The binder covered an exposed face of the β-sheet in the 11 kDa light chain of flagellar outer-arm dynein from Chlamydomonas reinhardtii. This surface offered aliphatic and aromatic side chains and open backbone groups, bordered by a lysine-bearing helix and several loops. All structures and binding outcomes described here were predicted by computation, not measured.

Target sequence: MADEKEQQGEQGYQLQSQHFYKIITSYMPESFEQDAVQIALIAVDKYRQLKDIAFYIKHEYDKKYPGSGKATEGVYHCIVGKSFASAVSHETRQFIHMKVDTYHVILWKSKDTPFTPGGE

Starting minibinder, 72 residues: DEKYLFSEGQLSEETVYDIADNIRAQVKVNPGDEERRARTRRILRELLEIFGVAPKYIPAYIELLMDLIFNQ

Backbone model:
Amino acid sequence: MADEKEQQGEQGYQLQSQHFYKIITSYMPESFEQDAVQIALIAVDKYRQLKDIAFYIKHEYDKKYPGSGKATEGVYHCIVGKSFASAVSHETRQFIHMKVDTYHVILWKSKDTPFTPGGE
Amino acid sequence: DEKYLFSEGQLSEETVYDIADNIRAQVKVNPGDEERRARTRRILRELLEIFGVAPKYIPAYIELLMDLIFNQ
């Protein structure tokens, strides 16, 4: 019903790359969220192996959001799988869990301070 | 220690292997690089927290994942 209305409203969502997506949980600003979805759609269209999809998403997102200047390794990380259990609440960092077709995508921002306790 | 990781219902074996495979593809460089290993441990800790893994199991999961990532 709701899912069918969402698919029935395919004119109401972008059918780019011939893939469907759903955001399960997001702790990101709307523009960051939309960029993550778009990059994930491209990745799933371009690659077949989960690890390649995850690598592409992480790399492209880091290029778009390079962080504050000391992040030679980038500040975003991505894991892609087909059977991930639901992620629980995220404490202090940007995070999105989405599904693209049958893939679960988890993308999150590192705290950037490996030896400093989480601020709050 | 490791047998408790899967018998306590924290993460499935499949999930652990998927995480390792994804991260291995992303850190495929000199495995003796201590800075990269430390960074990978931080990334893994963050992910385990996102999955809601109990803190007492996190160190053991990190070592298991590090072994899978760098010794394969």

The starting binder used its second and third helices. From helix 2, Asn22 and Gln26 hydrogen-bonded to the backbone of target Val80 and Cys78, respectively. From helix 3, Ile43, Ile47, Ile50 and Phe51 covered a patch that included target Ile79, Phe84, Phe95 and Trp108, while binder Glu46 and Glu49 made polar contacts beside it. Each mutant was built from and compared with the baseline, the best design at that point.

## Mutant 1

Glu2 to Leu, Ala54 to Lys and Asp67 to Glu were together predicted to be neutral for binding. These binder positions, in helix 1, a loop and helix 4, made no lasting contact with the target before or after mutation, which probably explains the indifference.

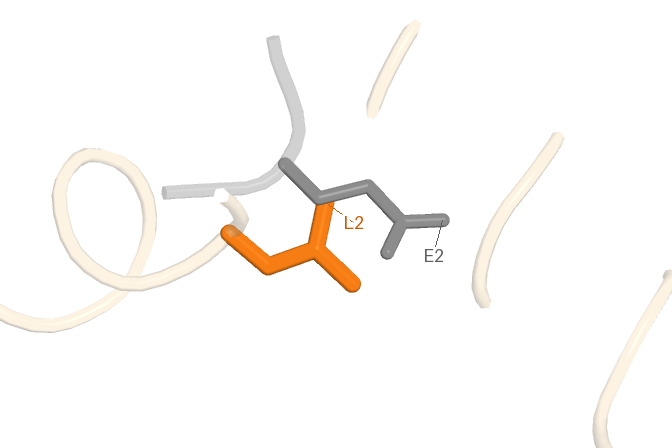
Glu2 to Leu, with the old side chain gray and the new one orange; target residues, blue in other close-ups, are too distant to appear. The close-ups each come from a single predicted structure, whose polar contacts are dashed; the text counts only contacts that most of the models share.

## Mutant 2

Under Asp1 to Ser and Phe51 to Met, the modelled interface became neither stronger nor weaker. Residue 1 did not engage the target. In helix 3, Met51 kept the ring's contact with target Phe84 but not with Ile106, suggesting that a flexible nonpolar chain could stand in for the aromatic one. Neither mutation was kept.

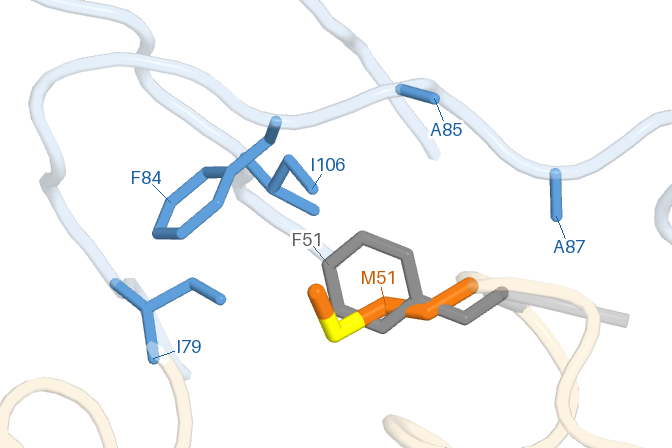
Phe51 to Met, beside target Ile79, Phe84 and Ile106.

## Mutant 3

This mutant combined Asn22 to Phe with Leu47 to Tyr. Relative to the baseline, predicted affinity was sharply lowered, and the binder could not be placed reliably. Both original residues had rested on target Ile79. Two rings may have overcrowded that spot, and a phenylalanine side chain cannot replace the hydrogen bond to target Val80.

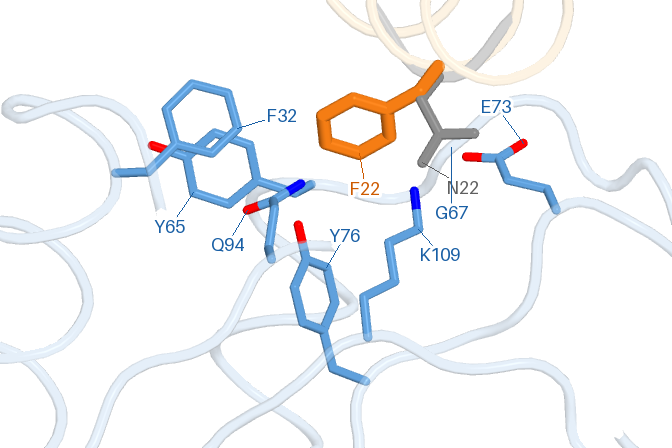
Asn22 to Phe, with the baseline overlaid on the mutant's pose, near target Phe32, Tyr65 and Tyr76.

## Mutant 4

For Arg42 to Ile with Gly52 to Met, the prediction was much worse binding. No dependable pose emerged, so new contacts could not explain it. Binder Arg42, in helix 3, had leaned on target Pro114. Binder Gly52 had no stable contact, but its loop may have needed glycine's backbone freedom.

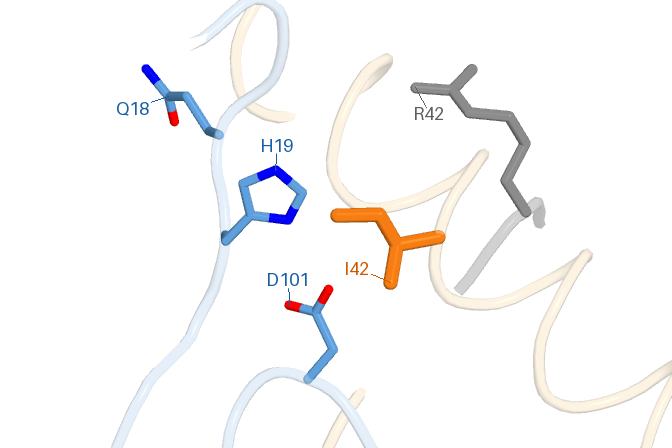
Arg42 to Ile, with the baseline overlaid on the mutant's pose, near target Gln18, His19 and Asp101.

## Mutant 5

With Glu14 to Asn and Ile50 to Leu, the binder was predicted to hold the target less firmly. Asn14, in helix 2, lost the hydrogen bond to target Ser83. The new leucine still met target Phe95 and Trp108 and added a backbone bond to Val88. However, binder Ile23 and Gln26 lost packing against target Ile79 and Phe55, so losses along helix 2 may have outweighed the gains.

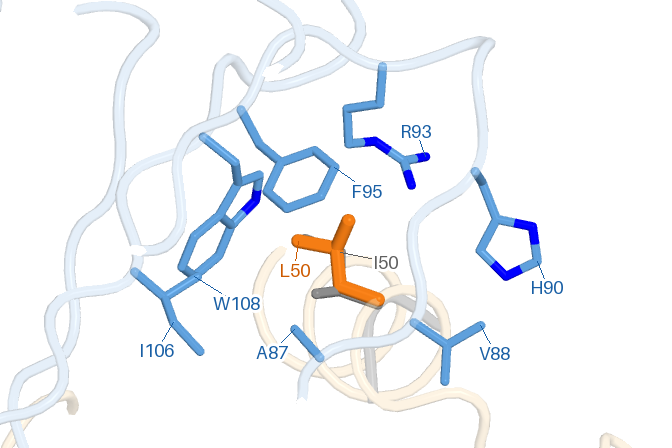
Ile50 to Leu, among target Val88, Arg93, Phe95 and Trp108.

## Mutant 6

Gln26 to Ile, Arg42 to Leu and Leu47 to Trp were predicted to be strongly unfavorable for binding. The binder took a different pose, with Ile26 and Trp47 against target residues Leu15 through Phe20 and binder Leu42 unengaged. Losing the amide that bonded to target Cys78, or forcing a bulky indole against target Ile79 and Trp108, could have displaced it.

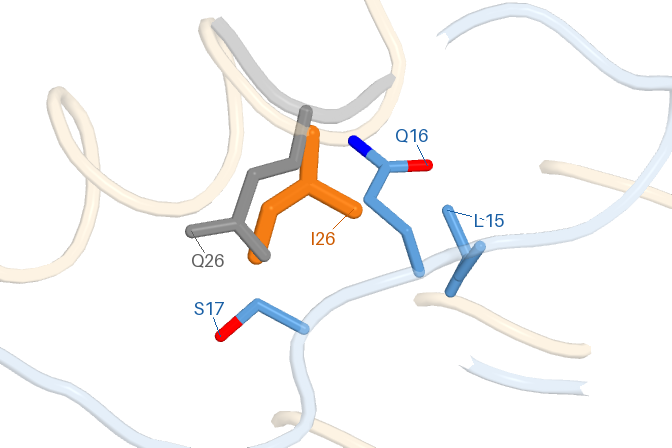
Gln26 to Ile, with the baseline overlaid on the mutant's pose, near target Leu15, Gln16 and Ser17.

## Mutant 7

Under Asn22 to Leu, Glu46 to Gln and Glu49 to Trp, the computed interface became far weaker. In a shifted pose, Leu22 packed broadly but gave up the hydrogen bond to target Val80. Gln46 kept its bond to target Trp108 but lost those to Ser110 and Lys111, and binder Trp49 forfeited the salt bridge to target Arg93. Added nonpolar surface apparently did not repay these polar losses.

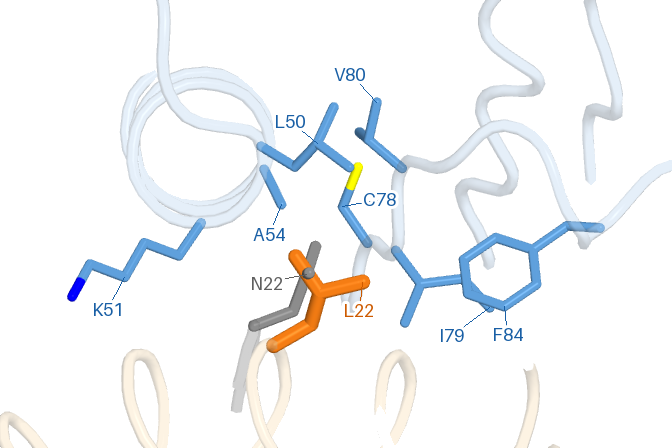
Asn22 to Leu, among target Leu50, Lys51, Ile79, Val80 and Phe84.

## Mutant 8

Here Ala25 to Phe accompanied Arg42 to Leu. Expected affinity fell below the baseline. Phe25, in helix 2, lay on target Lys51 and Phe55, which alanine had only grazed, while binder Gln26 lost its own contact with Phe55. Leu42 met target Pro114 as arginine had. The new ring may have competed with Gln26, though neither mutation was tested alone.

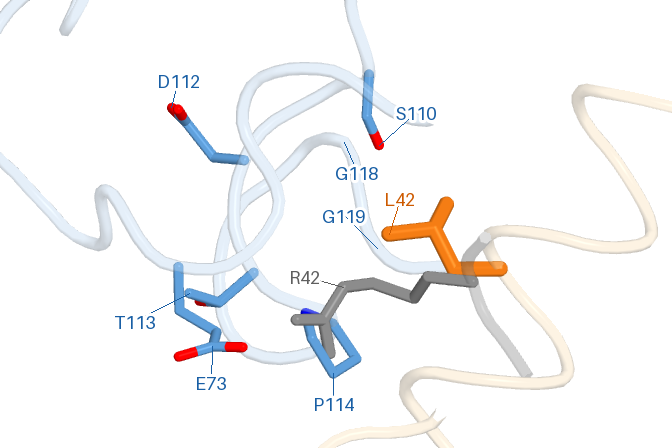
Arg42 to Leu, near target Asp112, Thr113 and Pro114.

## Mutant 9

For Asp21 to Tyr with Leu47 to Ser, the prediction was worse binding. Tyr21, in helix 2, gained packing against target Lys51, but binder Ser47 scarcely reached target Ile79 and Trp108. A small polar residue probably left uncovered the hydrophobic surface that leucine had buried.

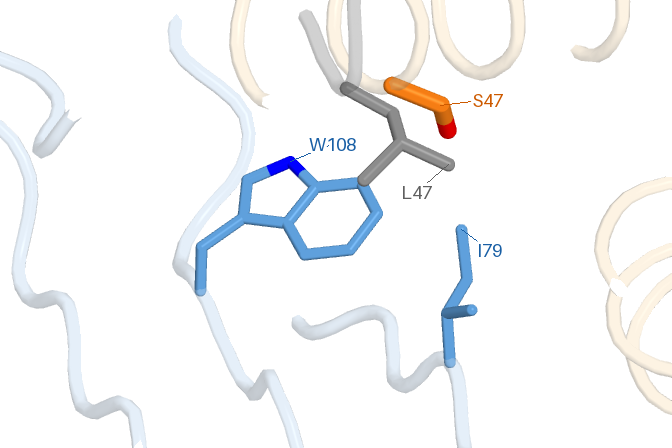
Leu47 to Ser, facing target Ile79 and Trp108.

## Mutant 10

With Asp18 to Met and Ala25 to Glu, the modelled binder held the target about as firmly as before. Met18, in helix 2, settled against target Leu50 and Gly81. Glu25 formed a salt bridge with target Lys51 but also approached the target's negatively charged Asp52, so attraction and repulsion may have cancelled. The starting design remained the baseline.

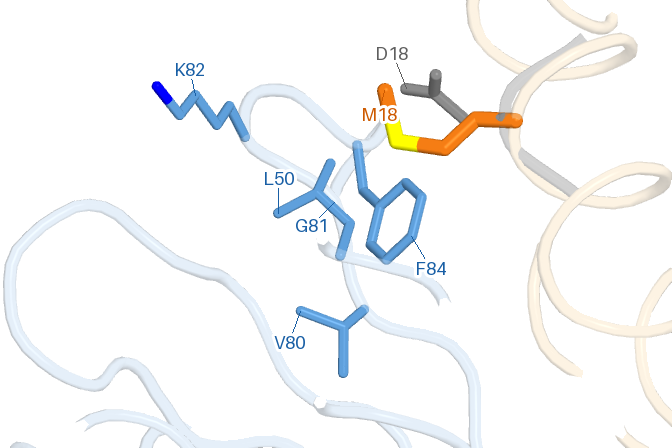
Asp18 to Met, beside target Leu50, Gly81 and Phe84.

## Mutant 11

Glu14 to Asn, Arg42 to Tyr and Ile50 to Asn were predicted to be highly unfavorable for binding. The binder's placement was too uncertain to assign contacts. One plausible cause was the polar amide at position 50, where isoleucine had covered target Phe95 and Trp108, although the other mutations may have contributed.

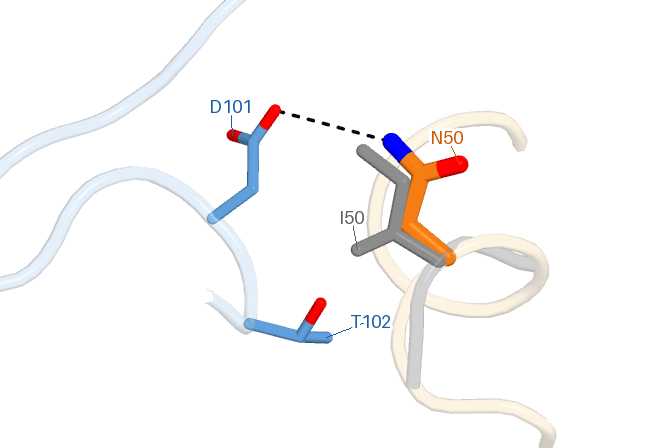
Ile50 to Asn, with the baseline overlaid on the mutant's pose, near target Asp101 and Thr102.

## Mutant 12

Under Arg42 to Val and Leu47 to Ile, the predicted interface became slightly stronger. Ile47 preserved the packing on target Ile79 and Trp108 with a differently branched chain of the same size. Val42 left target Pro114 and only brushed Asp112. Binder Phe51 gained contact with target Ala85, but the contacts gave no clear reason for the small improvement. Both mutations entered the baseline.

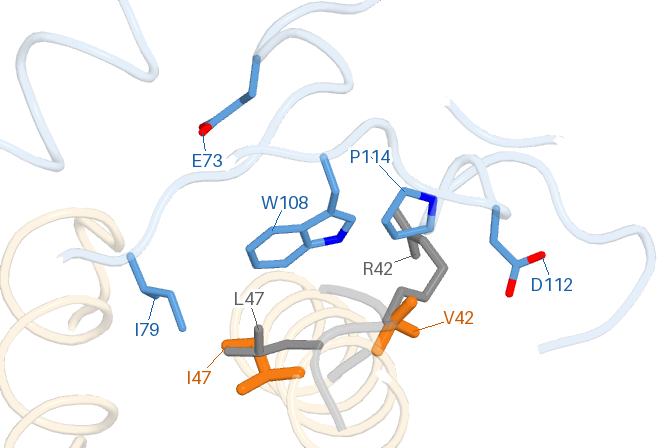
Leu47 to Ile and Arg42 to Val, with target Ile79, Trp108, Asp112 and Pro114.

## Mutant 13

This mutant carried Glu46 to Met, Glu49 to Phe and Ile50 to Phe, all in helix 3. Predicted affinity was greatly lowered. Met46 still touched target Trp108 but lost glutamate's hydrogen bonds, and binder Phe49 lost the salt bridge, which in this baseline went to target Lys111. Phe50 stayed on the aromatic patch, yet the pose shifted and helix 2 lost contacts with target Ser83 and Phe84. The patch's border seemed to need polar partners.

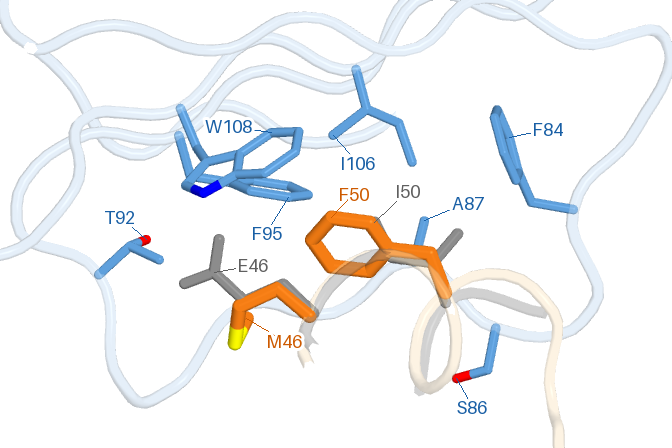
Ile50 to Phe and Glu46 to Met, with the baseline overlaid on the mutant's pose, near target Phe95, Ile106 and Trp108.

## Mutant 14

For Ile19 to Trp with Ile50 to Met, worse binding was the computed outcome. In helix 2, Trp19 met target Ile79 instead of Phe84, while binder Met50 retained target Phe95 and Trp108. The pose moved, and binder Thr15 and Asp18 also left target Phe84, possibly to make room for the large indole.

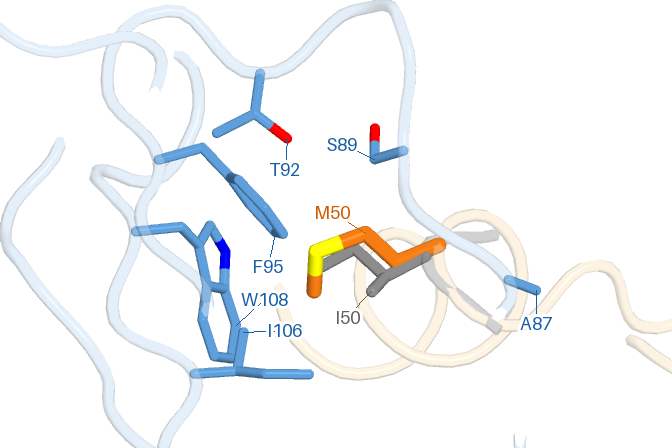
Ile50 to Met, among target Ser89, Phe95 and Trp108.

## Mutant 15

With Glu35 to Trp and Ile43 to His, the binder was expected to hold the target less firmly. Both helix 3 residues converged on target His77: Trp35 packed against it, where glutamate had merely skimmed target Phe115, and His43 added a hydrogen bond to the existing packing. Binder Gln26 and Arg39 lost packing on target Phe55 and Glu73, perhaps through crowding.

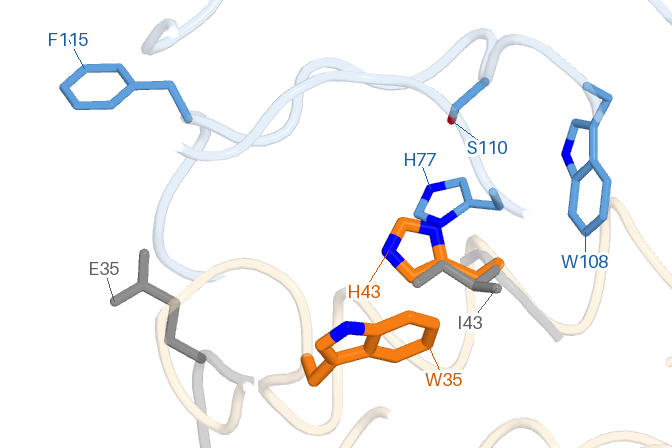
Ile43 to His and Glu35 to Trp, with target His77, Trp108 and Phe115.

## Mutant 16

Asn22 to Gln and Phe51 to Met were predicted to be favorable for binding, and both were carried forward. Gln22 kept the contact with target Ile79 and the bond to the Val80 backbone, while its longer chain also reached target Leu50, Lys51 and Ala54. Met51 retained only target Phe84 from the ring's broader footprint. Since Met51 had appeared in the neutral mutant 2, glutamine was the likelier source of the gain, though it was not tested alone.

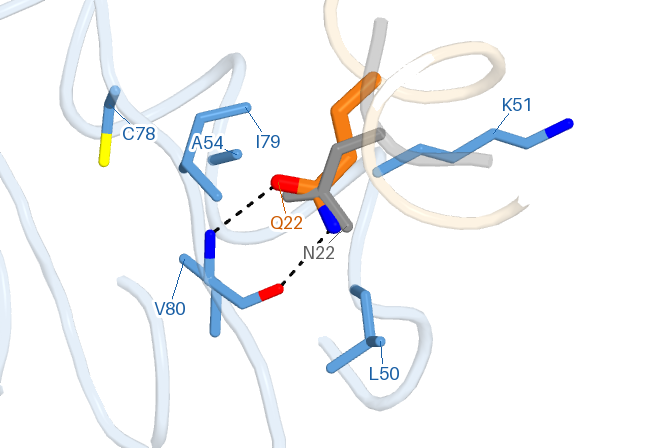
Asn22 to Gln, among target Leu50, Lys51, Ala54, Ile79 and Val80.

## Mutant 17

Under Glu14 to Tyr and Val42 to His, the modelled interface became weaker. Position 14 had no persistent contact in either form. His42 packed against target Lys111 and Pro114, whereas valine had met Thr113 in this baseline. The larger ring may have disturbed nearby binder Glu46, which lost its hydrogen bond to target Ser110. Binder Gln26 also lost a bond to target His77.

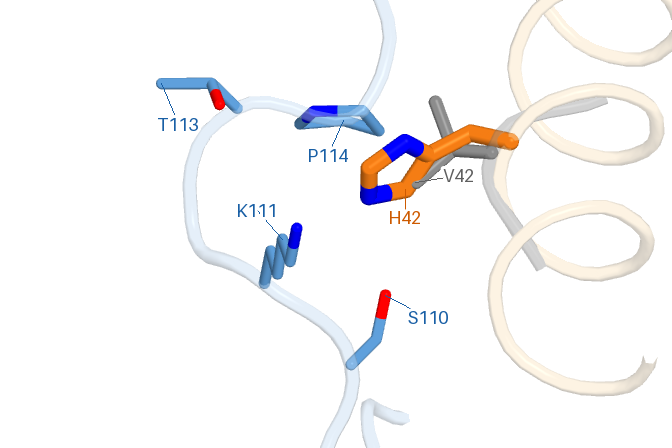
Val42 to His, beside target Ser110, Lys111, Thr113 and Pro114.

## Mutant 18

This mutant combined Gln10 to Gly, Val29 to His and Gly32 to Asp. Relative to the baseline, predicted affinity was raised, and all three were kept. None of these loop positions consistently touched the target before or after. Binder Ala38 gained contact with target Phe115, while binder Arg36 lost a salt bridge to target Glu73. The contacts did not explain the gain, which may have reflected altered loop conformations.

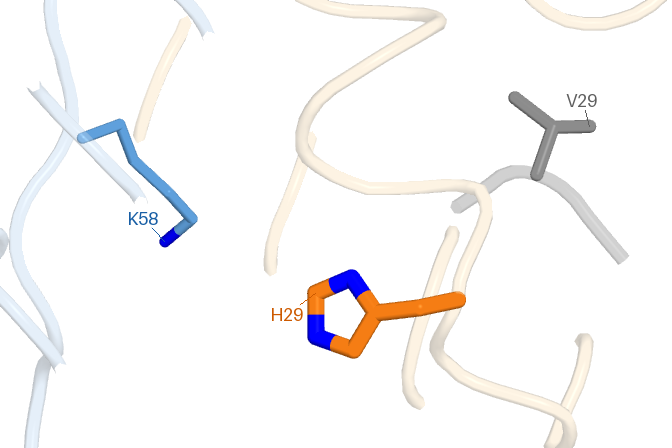
Val29 to His, with the baseline overlaid on the mutant's pose, near target Lys58.

## Mutant 19

For Gln26 to Asn with Met51 to Ser, the prediction was poorer binding. Asn26 still lay against target Lys58 but lost the hydrogen bonds to His77 and the Cys78 backbone, probably because it was one methylene shorter. Binder Ser51 hardly reached target Phe84, which methionine had covered, and the pose shifted.

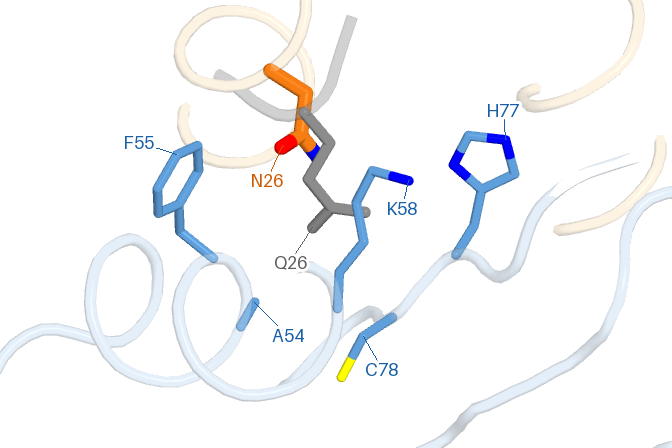
Gln26 to Asn, near target Lys58, His77 and Cys78.

## Final design and target preferences

Mutant 18 was the best design overall and was predicted to bind far better than the start. It carried Gln10 to Gly, Asn22 to Gln, Val29 to His, Gly32 to Asp, Arg42 to Val, Leu47 to Ile and Phe51 to Met.

Final sequence: DEKYLFSEGGLSEETVYDIADQIRAQVKHNPDDEERRARTRVILREILEIMGVAPKYIPAYIELLMDLIFNQ

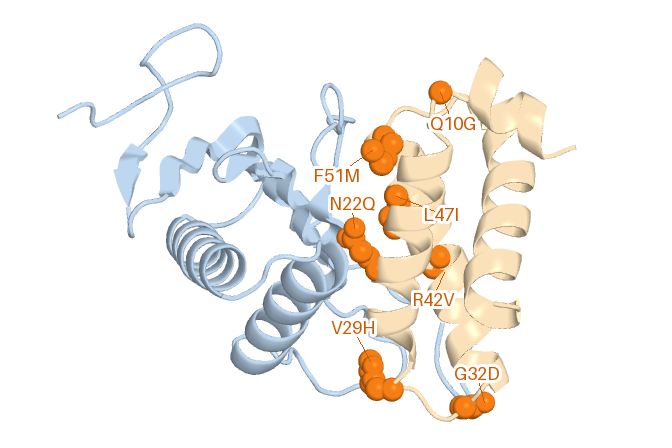
The final complex, with the target pale blue, the binder pale orange and side chains that differ from the start as orange spheres.

Because mutations always came in groups, preferences at single positions remained inferences. The predictions favored medium-sized nonpolar side chains over the target's sheet: isoleucine at binder positions 23, 43, 47 and 50, covering target His77, Ile79, Phe95, Ile106 and Trp108, and methionine or phenylalanine at binder position 51 against target Phe84.

Around that core, they favored polar side chains of sufficient reach. Glutamines at binder positions 22 and 26 bonded to the backbone of target Val80 and Cys78 while packing against the neighboring target helix. Glutamate at binder position 46 engaged target Arg93, Trp108 and the Lys111 backbone.

The predictions disfavored designs that removed the amide at binder position 22 or 26, shortened residue 26, or replaced Glu46 and Glu49 together. They also argued against aromatic rings at binder positions 47 and 50, and against small polar residues at 47, 50 or 51.